# Nanobody substitutions at the C-terminal face of phosphoglycolate phosphatase

A surface that mixes nonpolar and charged side chains poses a chemical problem: a binder must displace water from the former without leaving the latter buried and unpaired. The site considered here, near the C terminus of a Bacillota phosphoglycolate phosphatase, is such a surface.

Target sequence: MKHIIFDFDGTLADSTAVFASAWNTLAQKYKFKGIELKEIDTLKKLSISERSKLFDFPMYKLPMILPQFYKLYRQSLNDVHLFEGMKELLIEIDKRGYKILIISSNSKENILEFLKMNGIHCVADVLCSNRIFGKDKVMKKFLKEANVDSSNVVYIGDEQRDIVACKKAGIPIIWVEWGYDAKEVVQNDEPEYSVSTPQEILEII

Starting nanobody sequence: QLQLVESGGGLVQAGGSMRLSCAASRNLVFGEMGWHRQAPGKQRELVAKINLKRTDYADSVKGRFTISRDNTKNTVYLQMNSLKVEDTAVYYCAARPRIFSELYWGQGTQVTVSS

Structure prediction before any mutation:
Amino acid sequence: MKHIIFDFDGTLADSTAVFASAWNTLAQKYKFKGIELKEIDTLKKLSISERSKLFDFPMYKLPMILPQFYKLYRQSLNDVHLFEGMKELLIEIDKRGYKILIISSNSKENILEFLKMNGIHCVADVLCSNRIFGKDKVMKKFLKEANVDSSNVVYIGDEQRDIVACKKAGIPIIWVEWGYDAKEVVQNDEPEYSVSTPQEILEII
Amino acid sequence: QLQLVESGGGLVQAGGSMRLSCAASRNLVFGEMGWHRQAPGKQRELVAKINLKRTDYADSVKGRFTISRDNTKNTVYLQMNSLKVEDTAVYYCAARPRIFSELYWGQGTQVTVSS
């Protein structure tokens, strides 16, 4: 059985506006720098470390801030949209007999509600990471519990963290150019494949 | 069935150059193509590979060999410069049309580098 695993934010879902809004609410509350939407393209070219320093973000408060961020995200879930072509892609992948999974740092509840709102029924499971149990460990746990060889799995993601996690888990990645990390951030991480449109994924799998 | 046909091998003196070609029977724009080699008494090893976004080289050939691809001809090339006696091997074209596919292999072409 071949499994296609998707990241959520920046891969399936365009959550840029909701992310910025939730970030700015918390930036005001916790006194770190907010985001202007016009800065997004520049920010995509910076690493997470560079972004953290730029925003004067209190990393030690992250365990407290992150749950509040996803609560705000949920309140604006109607403003999160599928990337163009993504629903059609998921339907075609399902038609080909692949199993579709989501592995994400978002909350399972947000993702399940989003899938319901968009009439997406072909996702077999949603597995979420947290600060203690990272994406690489979620991937390894899935492989073990489902008795799936990593040669029968591909991950589809948009960030440098996804590439690193996939390397740790021994899973090949298709990196998508439309997401939150620009090519400049990921070029030295050498993802197995890169695509510029959702339909190009069908040429790889 | 995918077919790969190599050409361009032969005898060359050390320090010389040679270009290998591999024509695929169909378009592999999003697939992976590359070259492996097998010296006498040794295991087959990757030399270079290319897909749409990246190239990869074995350390032993980096800076001397260049892989390239002409998608209009369904052909991958290996430009080999500053050849060494140690580069003597049978060179095999290889392709993976899709991520879950097995590798397809050409018949191989002999490259012999004389001192």
């Amino acid at each position: 059985m071949k499994h296609i695993i998707f990241d959520f934010d920046g891969t399936l879902a365009d959550s840029t506006a909701v992310f910025a809004s939730a970030w700015n609410t918390l930036a005001q509350k916790y006194k770190f720098k907010g985001i202007e939407l016009k800065e997004i393209d520049t920010l995509k070219k910076l690493s997470i470390s560079e972004r953290s320093k730029l925003f004067d973000f209190p990393m030690y408060k992250l365990p407290m801030i992150l749950p509040q961020f996803y609560k705000l995200y949920r309140q604006s879930l109607n403003d999160v949209h599928l990337f163009e072509g993504m629903k059609e892609l998921l339907i075609e992948i399902d038609k080909r007999g692949y199993k579709i999974l989501i592995i994400s740092s978002n909350s399972k509840e947000n993702i399940l509600e989003f899938l319901k709102m968009n009439g997406i029924h072909c996702v077999a499971d949603v597995l979420c990471s947290n600060r203690i149990f990272g994406k690489d460990k979620v991937m390894k746990k899935f492989l073990k519990e489902a008795n799936v060889d990593s040669s029968n799995v591909v991950y589809i993601g948009d960030e440098q963290r996804d590439i690193v996690a996939c390397k740790k888990a021994g899973i090949p990645i298709i990196w998508v150019e439309w997401g939150y990390d620009a090519k400049e951030v990921v070029q030295n991480d050498e993802p197995e494949y890169s695509v510029s449109t959702p339909q190009e994924i069908l040429e790889i799998i | 069935q995918l077919q790969l046909v190599e050409s361009g091998g032969g005898l060359v003196q050390a320090g010389g150059s040679m270009r290998l070609s591999c024509a695929a029977s169909r378009n592999l724009v999003f697939g992976e193509m590359g070259w492996h080699r097998q010296a006498p008494g040794k295991q087959r090893e990757l030399v270079a590979k290319i897909n749409l976004k990246r190239t990869d080289y074995a350390d032993s050939v980096k800076g001397r060999f260049t892989i390239s691809r002409d998608n209009t001809k369904n052909t991958v090339y290996l430009q080999m410069n500053s050849l060494k006696v140690e580069d003597t091997a049978v060179y095999y074209c290889a392709a993976r049309p899709r991520i879950f596919s097995e590798l397809y292999w050409g018949q191989g072409t002999q490259v012999t580098v004389s001192s």

All structures and effects described here are computed, and none comes from a binding measurement. Residues are numbered sequentially along each chain, without an antibody numbering scheme. Each trial modifies the best design so far, the current lead, and is compared with it.

## CDR2 beside the target strand

Trial 1 changes asparagine 51 to lysine and arginine 54 to lysine in the binder's CDR2 loop, and predicted affinity increases. The starting design cannot be placed reliably on the target, whereas the variant's Lys51 forms a salt bridge with target Glu192 and rests against Tyr193. Binder Lys54 makes no consistent contact, although the two effects are not separated. Both substitutions carry forward.

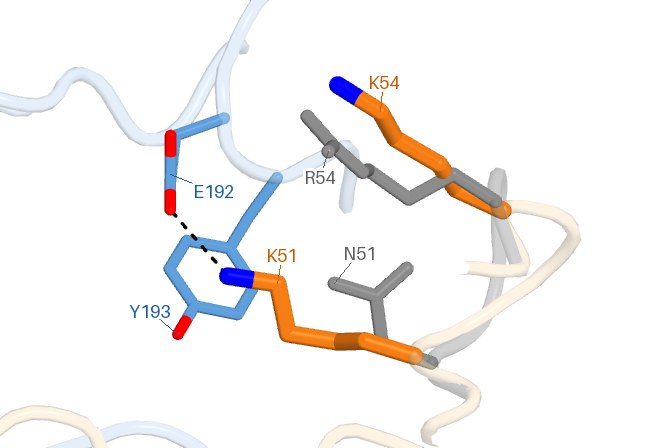
Asparagine 51 to lysine and arginine 54 to lysine near target Glu192 and Tyr193, with the old binder overlaid on the new pose (old side chains gray, new orange, target blue). Here and below, any dashes link polar atoms that lie close in one sampled model; the text counts only contacts that most of the models share.

## CDR3 and its neighbouring loops

Trial 2, isoleucine 99 to tryptophan in CDR3, is predicted to be harmful. Binder Ile99 sits among target Val154, Pro172, Tyr193, Ile204 and Ile205, and shares a backbone hydrogen bond with Ile204. The variant has no dependable pose, suggesting that the bulky indole fits this nonpolar cluster poorly.

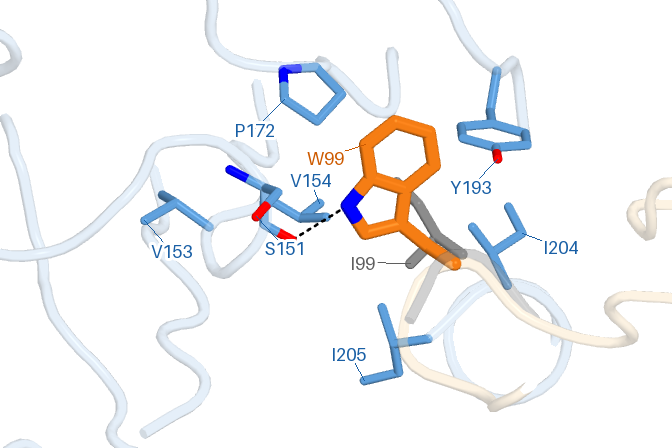
Isoleucine 99 to tryptophan, with target Val154, Pro172, Tyr193 and Ile204.

In trial 3, arginine 98 to isoleucine accompanies phenylalanine 100 to arginine, and predicted affinity decreases sharply. Binder Arg98 lies against target Ile204 and Ile205, close to the like-charged target Arg96. Binder Phe100 contacts target Lys2, Ile4, Tyr98, Asn152, Val153 and Val154. No reliable pose remains. Placing a cation in the ring's largely nonpolar surroundings is plausibly costly, but either substitution could contribute.

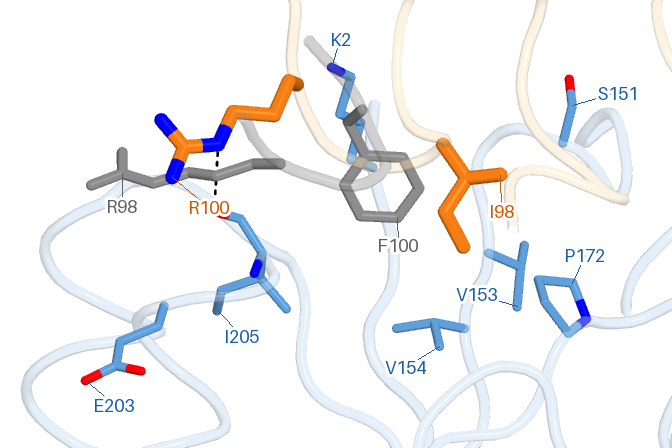
Arginine 98 to isoleucine and phenylalanine 100 to arginine, with target Lys2, Val154 and Ile205.

Trial 4 pairs lysine 51 to threonine with arginine 98 to serine and is expected to hurt. Threonine cannot form the salt bridge to target Glu192, and serine offers less surface to Ile204 and Ile205. The binder's placement becomes uncertain.

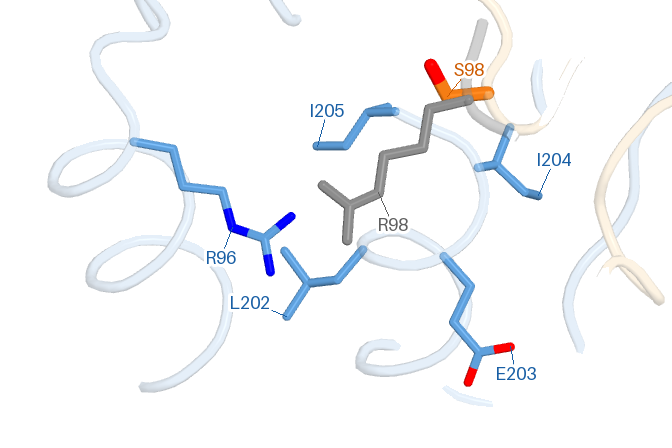
Arginine 98 to serine, with target Arg96, Ile204 and Ile205.

Arginine 98 to aspartate, in trial 5, is predicted to be strongly deleterious. Charge reversal might seem to suit target Arg96, yet no clear binding mode survives. The short carboxylate may instead be repelled by nearby target Glu203, or be poorly hydrated beside the terminal isoleucines.

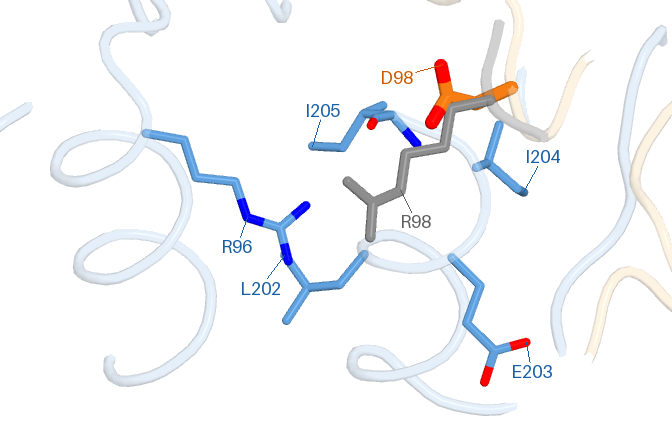
Arginine 98 to aspartate, overlaid on the earlier pose near target Arg96 and Glu203.

Trial 6 changes lysine 51 to tryptophan and arginine 98 to tryptophan, with a large decrease in predicted affinity. The charge that pairs with target Glu192 is gone, and the pose is unresolved. Two rigid rings may be hard to accommodate where flexible chains lie in the current lead.

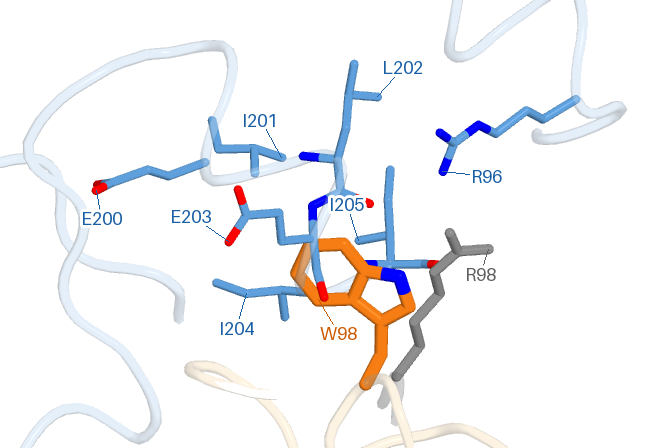
Arginine 98 to tryptophan, overlaid on the earlier pose near target Arg96, Ile204 and Ile205.

Trial 7, arginine 98 to glycine, is predicted to be neutral. Gly98 only grazes target Ile204, while binder Phe100 gains contact with target Ile205. That gain and relief from charge repulsion may offset the lost arginine packing. The current lead keeps Arg98.

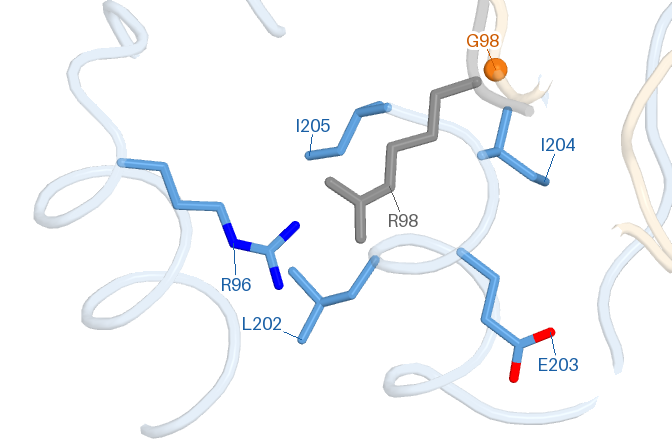
Arginine 98 to glycine, with target Arg96, Ile204 and Ile205.

Trial 8 combines isoleucine 99 to valine with phenylalanine 100 to leucine and is expected to hurt considerably. Both side chains stay nonpolar but shrink, and the variant cannot be placed with confidence. Hydrophobicity alone therefore seems insufficient around target Val154, where size and shape probably matter too.

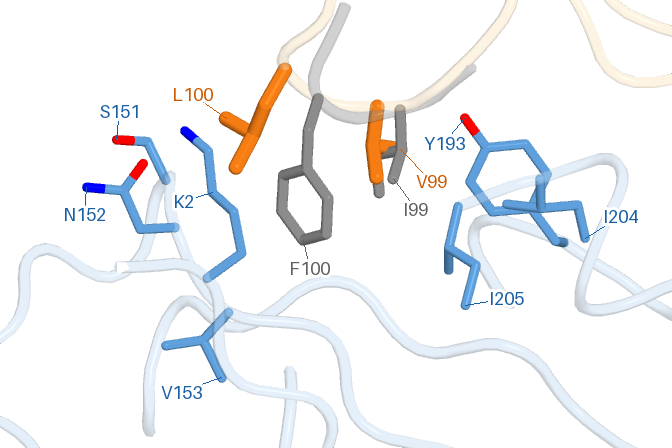
Isoleucine 99 to valine and phenylalanine 100 to leucine, overlaid on the earlier pose near target Val153 and Tyr193.

With isoleucine 99 to tryptophan and phenylalanine 100 to tyrosine in trial 9, predicted affinity decreases steeply. The packing of both residues gives way to an uncertain pose. The loss exceeds that for tryptophan alone, hinting that the added hydroxyl is also unwelcome.

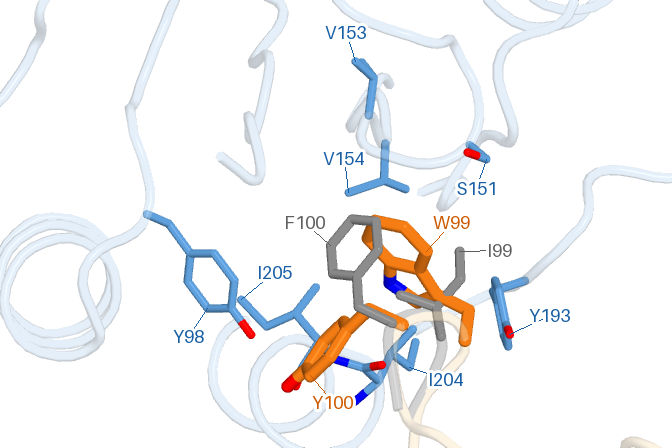
Isoleucine 99 to tryptophan and phenylalanine 100 to tyrosine, overlaid on the earlier pose near target Tyr98 and Val154.

Trial 10, phenylalanine 30 to tyrosine in CDR1 with arginine 98 to tyrosine, is predicted to be very harmful. Binder Phe30 covers target Val195, Glu200, Glu203 and Ile204, whereas the variant has no trustworthy placement. A buried hydroxyl at position 30 or a ring at position 98 could be responsible. The design from trial 1 remains the current lead.

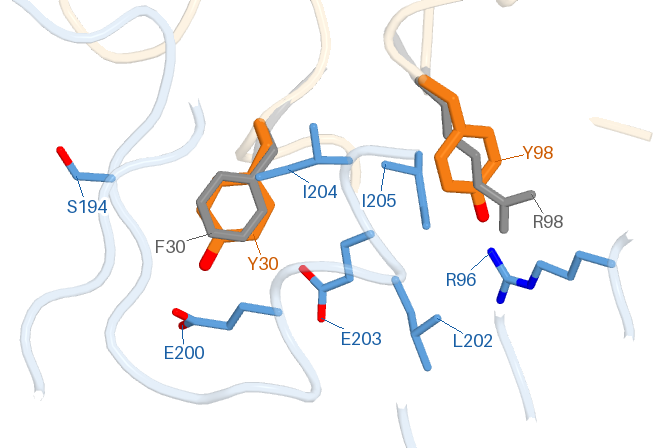
Phenylalanine 30 to tyrosine and arginine 98 to tyrosine, overlaid on the earlier pose near target Glu200, Glu203 and Ile204.

## CDR2 along target residues 192 to 194

Trial 11 changes leucine 52 to glutamine, and predicted affinity increases greatly. Binder Leu52 leans on target Tyr193, while Gln52 hydrogen-bonds to the backbone of target Ser194. The amide probably satisfies an exposed polar group on this strand, which leucine cannot do. This variant becomes the current lead.

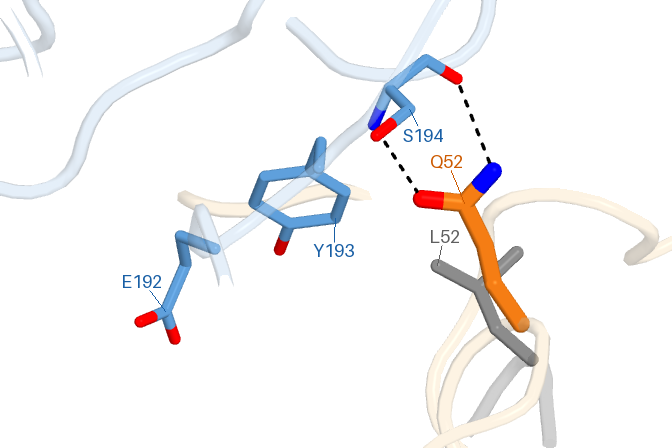
Leucine 52 to glutamine, with target Glu192, Tyr193 and Ser194.

Lysine 51 to threonine, alone in trial 12, is predicted to be harmless. The salt bridge dwindles to a marginal contact with target Glu192, but binder Gln52 and Lys53 gain packing on target Tyr193 and Ser194, respectively, which may compensate. The current lead is unchanged.

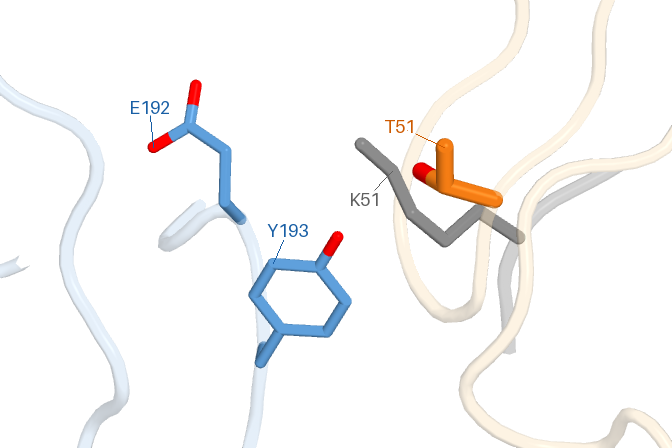
Lysine 51 to threonine, with target Glu192 and Tyr193.

## CDR3 at the target's C terminus

Trial 13 applies arginine 98 to aspartate in the Gln52 background, and predicted affinity decreases markedly. Packing against target Ile204 and Ile205 is replaced by an unreliable pose, so the CDR2 hydrogen bond apparently cannot rescue an acid here.

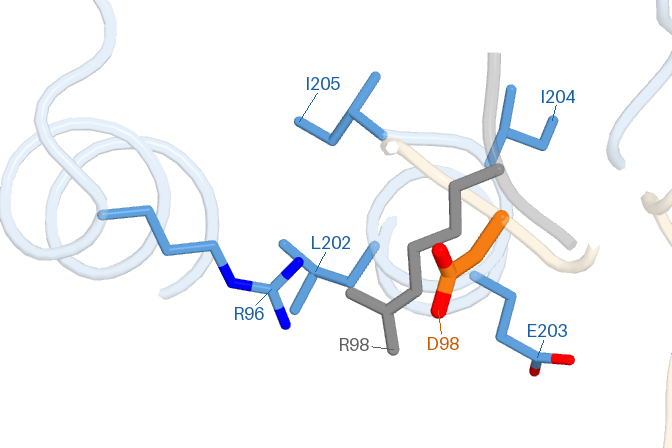
Arginine 98 to aspartate, overlaid on the earlier pose near target Arg96, Ile204 and Ile205.

Trial 14, arginine 98 to serine, is predicted to be deleterious. Ser98 keeps contact with target Ile205, which binder Phe100 now also reaches, but loses Ile204. Because glycine is tolerated with even less contact, albeit in the earlier background, lost packing does not fully explain this result.

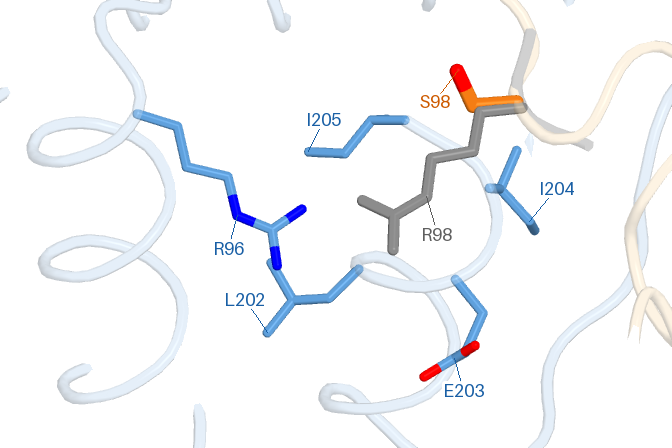
Arginine 98 to serine, with target Glu203, Ile204 and Ile205.

Trial 15 joins lysine 51 to leucine with isoleucine 99 to arginine and is expected to hurt. Leu51 still lies against target Glu192 and Tyr193, while binder Lys54 takes over the salt bridge. Arg99 preserves the backbone hydrogen bond but loses target Val154 and Ile205, and binder Phe100 exchanges Val154 for Ile205. Disruption of the nonpolar cluster is the likelier cause, though it is not isolated.

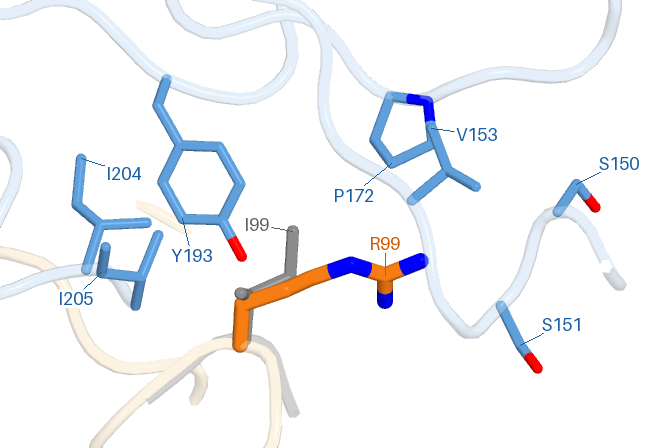
Isoleucine 99 to arginine, with target Pro172, Tyr193 and Ile204.

Proline 97 to tyrosine, in trial 16, is predicted to be highly deleterious. Either residue merely brushes target Glu203, so the contacts offer no explanation. Proline may hold CDR3 in a shape that presents Ile99 and Phe100. The design from trial 11 stays the current lead.

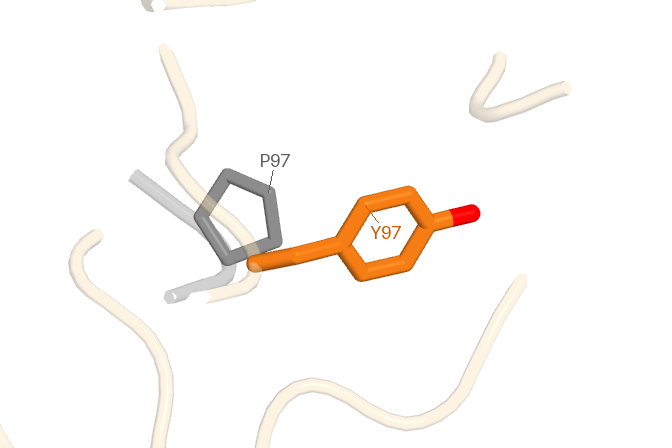
Proline 97 to tyrosine, with no target residue near enough to draw.

## CDR2 near target Glu192

Trial 17, lysine 51 to isoleucine, is predicted to be beneficial. Ile51 retains packing against target Tyr193 and gives up Glu192, which now forms a salt bridge with binder Lys54. The gain may come from dividing the work, with a nonpolar side chain against the ring and a separate lysine for the acid. The substitution is kept.

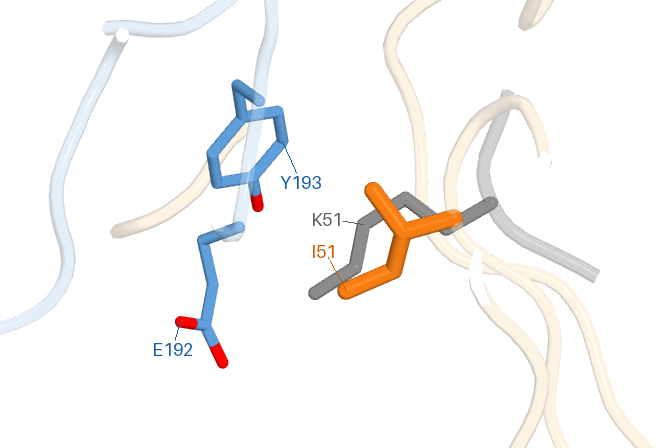
Lysine 51 to isoleucine, with target Glu192 and Tyr193.

## The whole interface

The best design overall is that of trial 17, with predicted affinity far above that of the start. Its net substitutions are asparagine 51 to isoleucine, leucine 52 to glutamine and arginine 54 to lysine.

Final sequence: QLQLVESGGGLVQAGGSMRLSCAASRNLVFGEMGWHRQAPGKQRELVAKIIQKKTDYADSVKGRFTISRDNTKNTVYLQMNSLKVEDTAVYYCAARPRIFSELYWGQGTQVTVSS

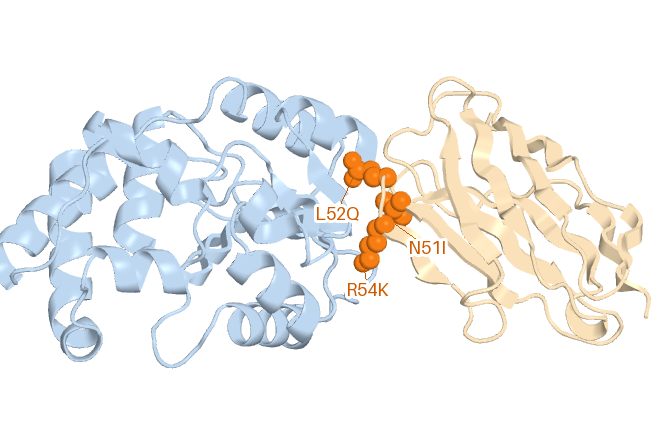
The final complex, with the target pale blue, the binder pale orange and side chains that differ from the start as orange spheres.

The predictions favor a closely fitted nonpolar core. Binder Ile99 and Phe100 cover the patch around target Val154, secured by a backbone hydrogen bond to target Ile204, while binder Phe30 lies against the C-terminal helix. In CDR2, they favor isoleucine at 51 against target Tyr193, an amide at 52 for the Ser194 backbone, and lysine at 54 for Glu192.

They also favor retaining binder Pro97 and Arg98, despite the like charge near the latter. Glycine is tolerated at 98, but serine and especially aspartate are disfavored. Tryptophan at 99 is best avoided. So, on the weaker evidence of paired substitutions, are smaller or charged residues at 99 and 100, and tyrosine in place of Phe30 or Phe100.